Side-chain changes in a minibinder against enoyl-CoA hydratase

The target was enoyl-CoA hydratase from Actinomycetota.

Target sequence: MPLNNFRSRRLRRFVGHCFTGGLEFALACDLLVAAESTKLGDTHGQWGLVPIWGMSRRLPERVGRSTAKELMFTSRRITGSQAAEIGLVDHAVPDDDLDSFVDSLAGEICENSWDTNRIVKKLIAGGDERSREESLLWERTQPFGMPRDMQERMNRGR

Starting minibinder sequence: SDDIIPDVKKVVKDPEYPLPEKEGIVIFYINDEIAKLFNELEYDLSDPEDRKKYEELMDKLMDYVE

Here is the predicted structure of the unmutated complex.
């Protein structure tokens, strides 16, 4: 067997079950979509491990502090549908619809200004480094300038 | 690093305006075909060698999205 096939199989299995490190990776992504039947959980406590890739910060940001603690203290597994109900994932869709849903979502994103999207992502991240009042003032300074496609897109709107 | 992230869609709209690796919008998802394949691969985190491989993979994945 070629070495490349072994590496690809290992990666695919890791991502297919969103547990512990896989969940930490998912939480670092911008948008999360799950099949309704997907199993998710933080299993650090089951194995006597602690998070080192952001779970203690990012899980509470999505589900709130108490729900995050309960999930982490219990290592319970939940479905994609349950994860959507508590805000852990942004969407849960029927298993057969997952690829088409993600393609449609990506298409909507691609119709928007890519430079606006880039700047908004940076504004959100930079705002998290500041107090609420400071973040609102900082946003108004336009720290990343104007979107490079602004004029072209305004011309389309006419 | 693109060959290690099959379940992630990084959205790049304009090929003449390539995003830096970490500035793209990343959608995480899984599907049934990939889930079946992943049942064949396991990491035994009590095995030091598997734990090292797992941590190396995680560092690469996190570098891709962070």
């Amino acid at each position: 067997m070629p070495l490349n096939n072994f590496r690809s199989r290992r990666l695919r299995r890791f991502v297919g079950h969103c547990f512990t490190g896989g969940l930490e990776f998912a939480l670092a992504c911008d948008l999360l979509v799950a099949a309704e039947s997907t199993k998710l959980g933080d299993t650090h406590g089951q194995w006597g491990l602690v998070p080192i890739w952001g779970m203690s910060r990012r899980l509470p940001e999505r589900v709130g502090r108490s729900t995050a603690k309960e999930l982490m203290f219990t290592s319970r597994r939940i479905t994609g549908s349950q994860a959507a109900e508590i805000g852990l994932v942004d969407h849960a869709v029927p298993d057969d619809d997952l690829d088409s849903f993600v393609d449609s979502l990506a298409g909507e994103i691609c119709e928007n200004s890519w430079d606006t999207n880039r700047i908004v992502k940076k504004l959100i991240a930079g705002g998290d480094e500041r107090s609420r009042e400071e973040s609102l003032l900082w946003e108004r300074t336009q720290p990343f300038g104007m979107p490079r496609d602004m004029q072209e897109r305004m011309n389309r709107g006419r | 690093s693109d060959d290690i992230i099959p379940d992630v869609k990084k959205v790049v709209k304009d090929p003449e305006y390539p995003l830096p690796e970490k500035e793209g919008i990343v959608i995480f998802y899984i599907n049934d075909e990939i889930a079946k394949l992943f049942n064949e691969l396991e990491y035994d985190l009590s095995d030091p060698e598997d734990r090292k491989k797992y941590e190396e993979l995680m560092d690469k994945l996190m570098d891709y999205v962070e």

All structures and effects on binding described here were computed, and none was measured.

1. Y17G + L45K, two changes in binder loops, was predicted to be neutral, and the starting design remained the running best. Y17 had lain against target W114 and R148 and hydrogen-bonded to the arginine, whereas glycine made no lasting contact. L45 had only grazed target L49, while the lysine rested on target W47. Either the tyrosine contributed little or gains elsewhere offset its loss.

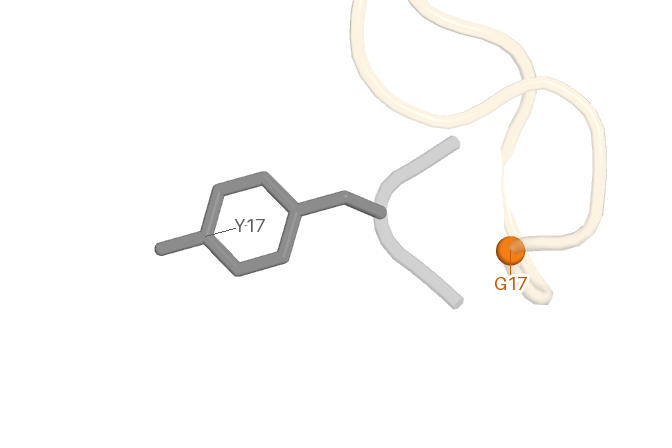
Y17G, with the old binder laid onto the new pose and no target residue near enough to draw; close-ups show old side chains in gray, new ones in orange and target residues in blue. Here and below, any dashes link polar atoms that lie close in one sampled model; only those that persist from model to model count as bonds in the text.

2. With P6W + K13F + N31S, the design ranked level with the running best, and the changes were dropped. In the binder's first helix, K13 had touched target C110 and W114 and hydrogen-bonded to the C110 backbone. The pose shifted, and the phenylalanine lay instead on target F25. Neither residue at binder position 6 engaged the target steadily, and loop position 31 stayed peripheral. Binder Y17 lost its hold on target W114 and its bond to R148, again at no net cost.

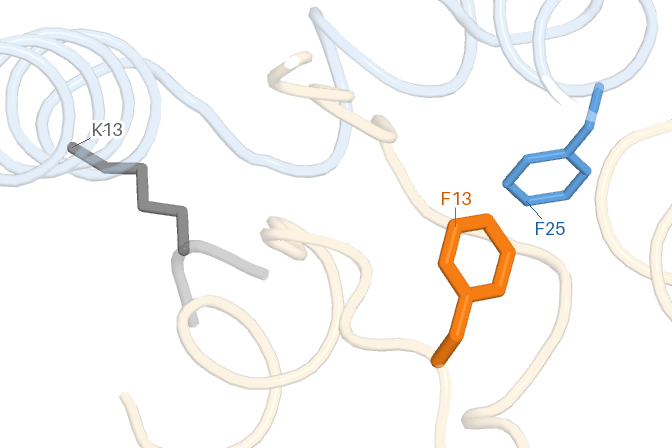
K13F beside target F25, with the old binder laid onto the new pose.

3. L19E left the modelled interaction about as strong as before and was not kept. This binder loop residue traded packing on target W114 and R118 for a salt bridge to R148. As the pose moved, binder Y17 lost its hydrogen bond to that arginine, and the backbone of binder I30 gained one to target T38. The exchanges may have roughly cancelled.

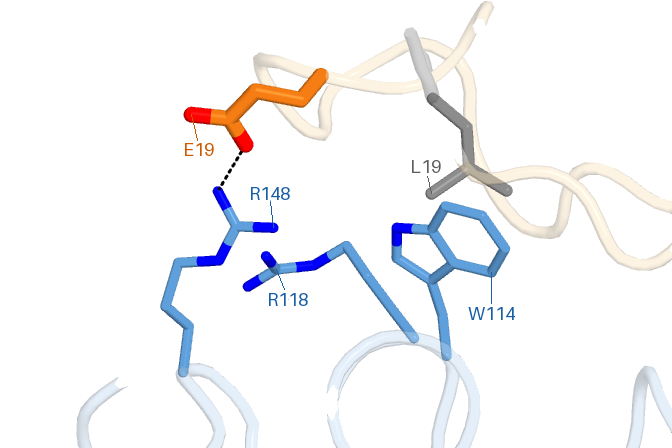
L19E with target W114, R118 and R148.

4. K22Q made no appreciable difference to the ranking and was set aside. The lysine, in a binder loop, had only brushed target K121, and the glutamine found no regular partner. Although the pose shifted and binder I27 reached target I109, removing a positive charge near the target's lysine brought no evident benefit.

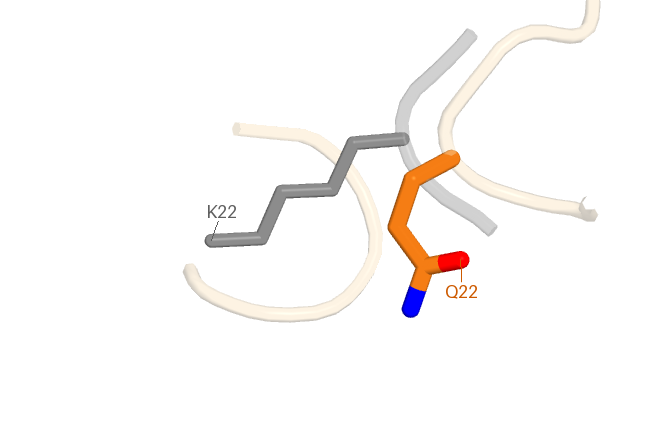
K22Q, with no target residue close enough to be drawn.

5. D14T was predicted to bind about as well as the running best, which stayed in place. The aspartate in this binder loop had made marginal contact with target W114, and the threonine made none that persisted. In the shifted pose, binder Y17 again gave up target W114 and its bond to R148, adding to the evidence that these contacts were dispensable.

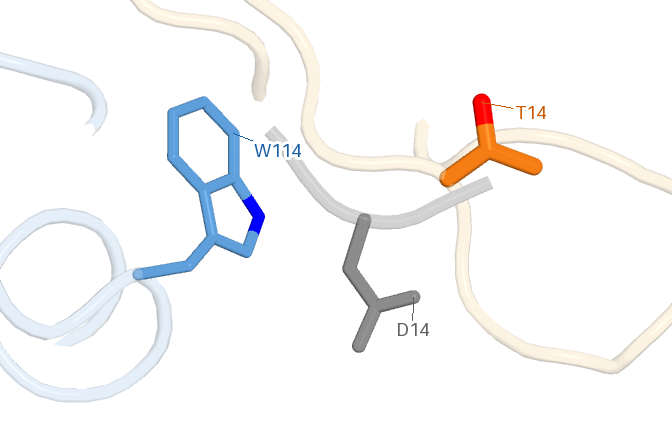
D14T next to target W114.

6. The combination I5H + E55Q + D59E ranked about the same and was not adopted. In the binder's first helix, the histidine lost the faint contact of I5 with target F25. The other changes lay in the third helix, facing target W53. Q55 barely reached this tryptophan, on which E55 had packed, and E59 lay against it without the hydrogen bond that D59 had made. The pose shifted, but these polar replacements were tolerated as a group.

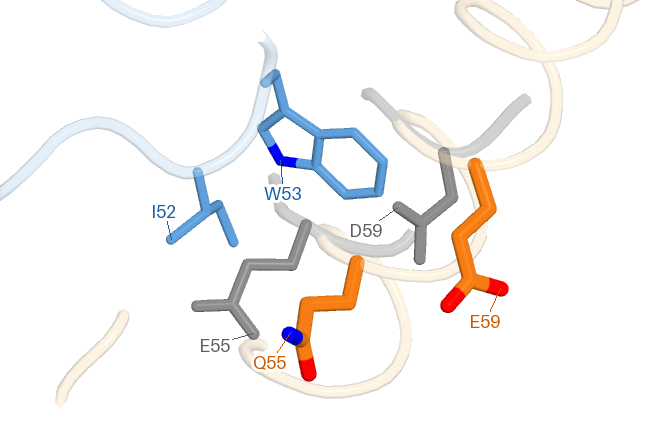
E55Q and D59E with target I52 and W53.

7. I25P ranked higher and became the running best. The isoleucine, in the loop just before the binder's strand, had contacted target D30, I109 and N117. Proline kept the latter two and exchanged D30 for W114. The pose shifted so that binder I4 settled on target A106, I109 and W114, while binder Y17 left W114 and R148. Proline restricts backbone motion, so it may have steadied the entry to the strand and favored this nonpolar packing.

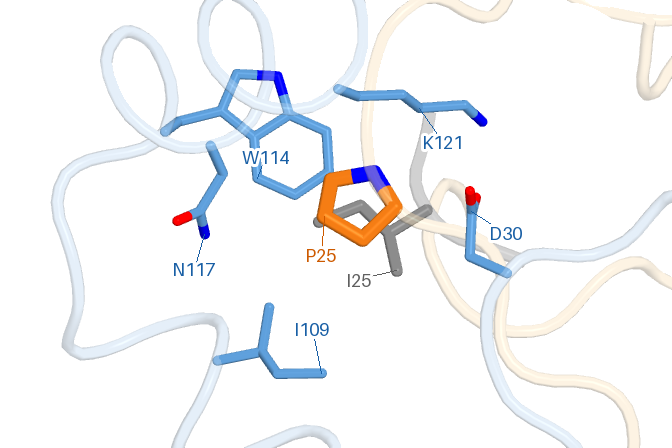
I25P among target D30, I109, W114, N117 and K121.

8. The modelled interaction became stronger with S1Y + F28M, and both changes were carried forward. At the binder's N-terminus, serine had scarcely reached target C110, whereas tyrosine spread along the target helix over D103, A106, G107 and C110. In the binder's strand, methionine preserved the packing of F28 on target F25, A26, C29 and L32, along with its backbone hydrogen bonds to L31 and V33. The aromatic ring may have added buried surface, or the flexible methionine may have fitted better, but neither change was tested alone.

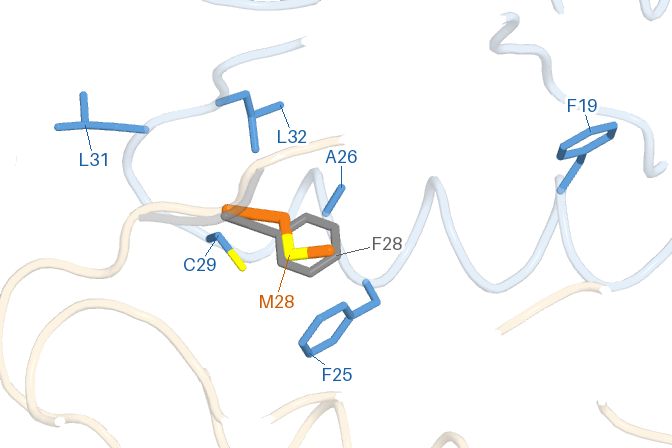
F28M with target F19, F25, A26, C29, L31 and L32.

9. E66L was predicted to be neutral and was not retained. The binder's C-terminal glutamate had formed a salt bridge with target R58, while leucine packed on target A28 instead. The ion pair therefore seemed replaceable, perhaps because a small hydrophobic contact made up for it.

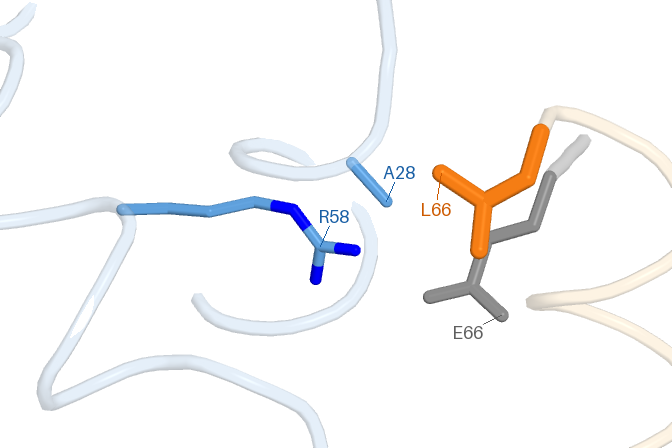
E66L with target A28 and R58.

10. I4L was predicted to bind worse, so isoleucine stayed. From the binder's first helix, I4 had packed on target A106, I109, C110 and W114, but leucine held none of these contacts. The two residues are alike in size and hydrophobicity, which suggests that shape mattered here, with isoleucine branching closer to the backbone.

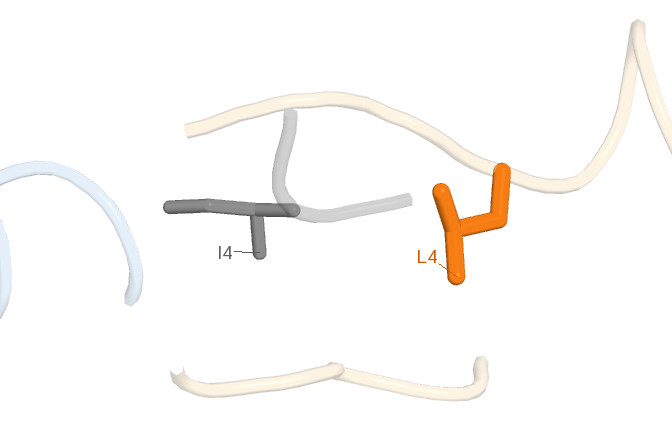
I4L, with the old binder laid onto the new pose and no target residue within drawing range.

11. For D44W the ranking was essentially unchanged, and the running best was kept. The aspartate, in a binder loop, had just touched target R13, and the much larger tryptophan found no stable site. Binder N39 and E42 gained hydrogen bonds to the target backbone at C18 and T20, while binder I4, P6 and I30 lost some packing. Added bulk thus brought no net predicted gain at this edge.

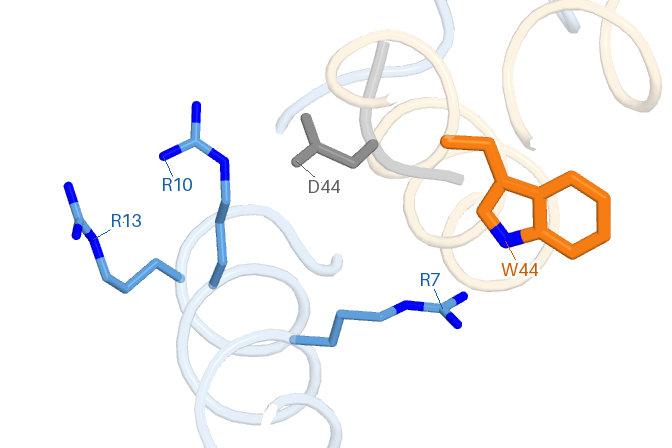
D44W near target R7, R10 and R13.

12. D3N + V26N + I30L was predicted to be beneficial and gave the new running best. Near the binder's N-terminus, N3 lost the contact that D3 had made with target W114. In the strand, N26 still lay on target C29 and paired with the L31 backbone, and it now hydrogen-bonded to both the side chain and the backbone of target D30. L30 kept the backbone bonds to target V33 and A35 and the packing on A34 and L40, and also reached A26. An amide suits a neighboring carboxylate, and leucine may have filled the nonpolar site better, although the credit could not be divided among the changes.

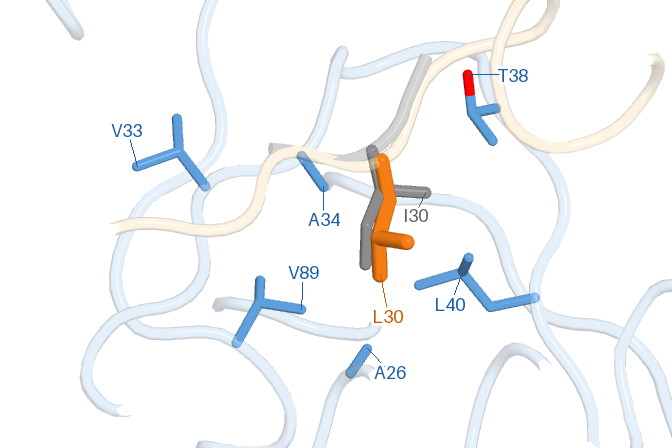
I30L with target A26, V33, A34, T38, L40 and V89.

13. E55L ranked far lower and was discarded. The glutamate in the binder's third helix had lain against target I52 and W53, whereas leucine touched only W53. Elsewhere, binder Y1, N39 and M62 lost packing and binder I4 gained some. These differences do not readily explain so large a fall. Since glutamine had been tolerated in round 6, albeit with other changes and in an earlier design, the position may favor a long polar side chain.

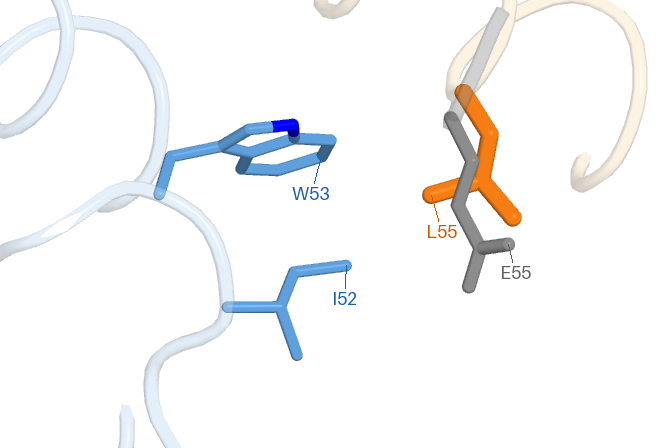
E55L against target I52 and W53.

14. Y1M + E55L + E66R weakened the modelled interaction, and none of the three was kept. Methionine at the binder's N-terminus lost the tyrosine's packing on target A106 and I109, and L55 again touched only target W53. At the C-terminus, arginine could not form the salt bridge to target R58 and merely skimmed W53. The pose shifted, and binder D32 lost its backbone bond to target T38. E55L, harmful by itself in round 13, could account for the decline, leaving the effects of the other two uncertain.

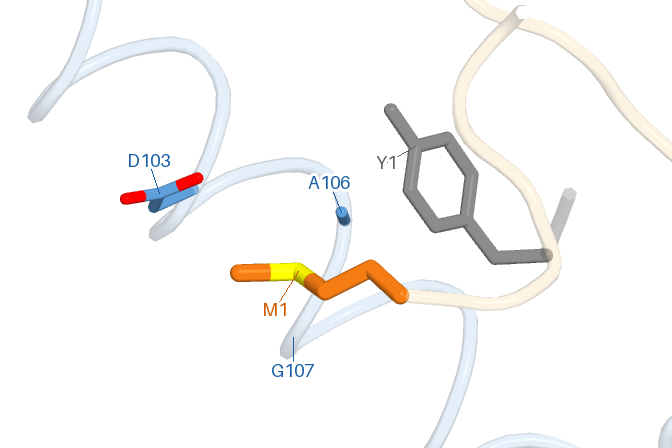
Y1M with target D103, A106 and G107, the old binder laid onto the new pose.

15. D32S was predicted to be strongly deleterious, and the aspartate was retained. In the binder's second helix, just beyond the strand, D32 had hydrogen-bonded to target T38 through both its backbone and its side chain. Serine hardly touched T38. It was probably too short to replace the carboxylate, and new packing near the binder's N-terminus did not compensate.

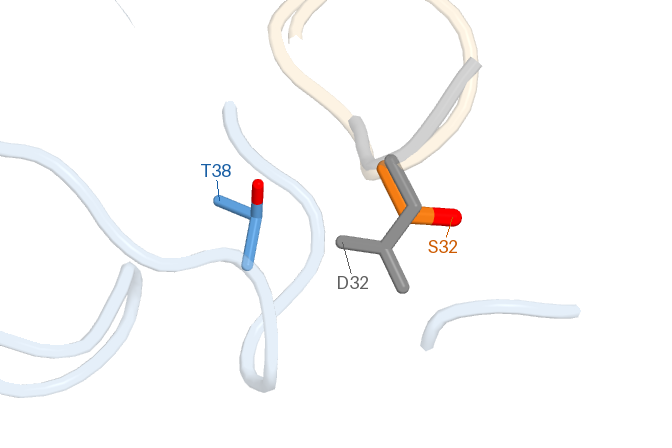
D32S beside target T38.

16. Y29E ranked much lower and was rejected. From the binder's strand, the tyrosine had packed on target V33, L98 and V102. The variant could not be placed on the target with confidence, so its contacts are unknown. A plausible cause was the replacement of an aromatic ring by a negative charge on a hydrophobic patch, close to target D99.

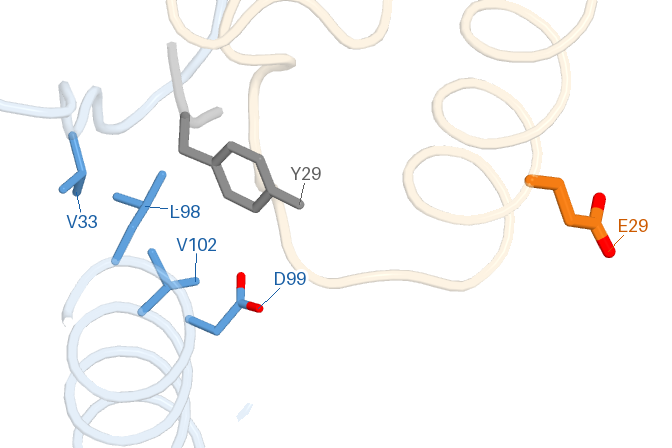
Y29E with target V33, L98, D99 and V102, the variant laid onto the earlier design's pose.

The best design overall came from round 12 and carried S1Y + D3N + I25P + V26N + F28M + I30L. It ranked far higher than the starting design, and its interface was predicted with confidence.

Final sequence: YDNIIPDVKKVVKDPEYPLPEKEGPNIMYLNDEIAKLFNELEYDLSDPEDRKKYEELMDKLMDYVE

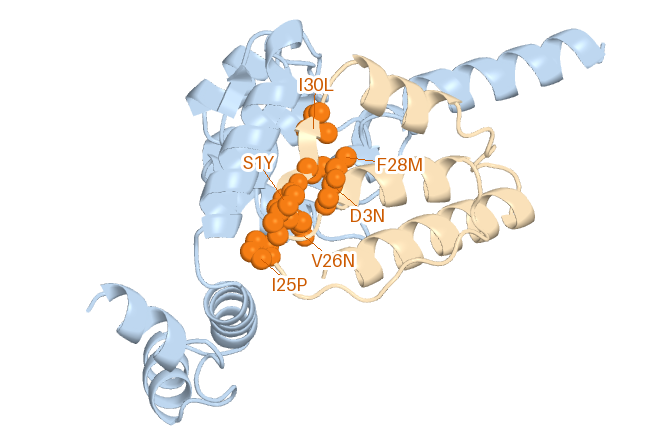
The whole final complex, with the target in pale blue, the binder in pale orange and side chains that differ from the start as orange spheres.

Taken together, the predictions favored a binder strand, at positions 26 to 30, whose backbone paired with target L31, V33 and A35. Its preferred side chains were hydrophobic or aromatic: I27 toward the target helix from V102 to I109, M28 toward target F25 and L32, Y29 on target V33, L98 and V102, and L30 toward target A26 and L40. Hydrogen-bonding residues flanked this core, with binder N26 at target D30 and binder D32 at target T38. Proline was favored at binder position 25, and the best design placed Y1 on target A106 and I109. The binder's third helix covered target F25 and W53, using nonpolar M58, L61, M62 and V65 alongside polar E55 and D59.

The predictions argued against a negative charge at binder position 29, shortening D32 to serine, and leucine at position 55. Leucine was also disfavored at position 4, although I4 was not among the steady contacts of the final design. The changes tried in the binder's loops at positions 14, 17, 19, 22, 44 and 45 offered no predicted advantage.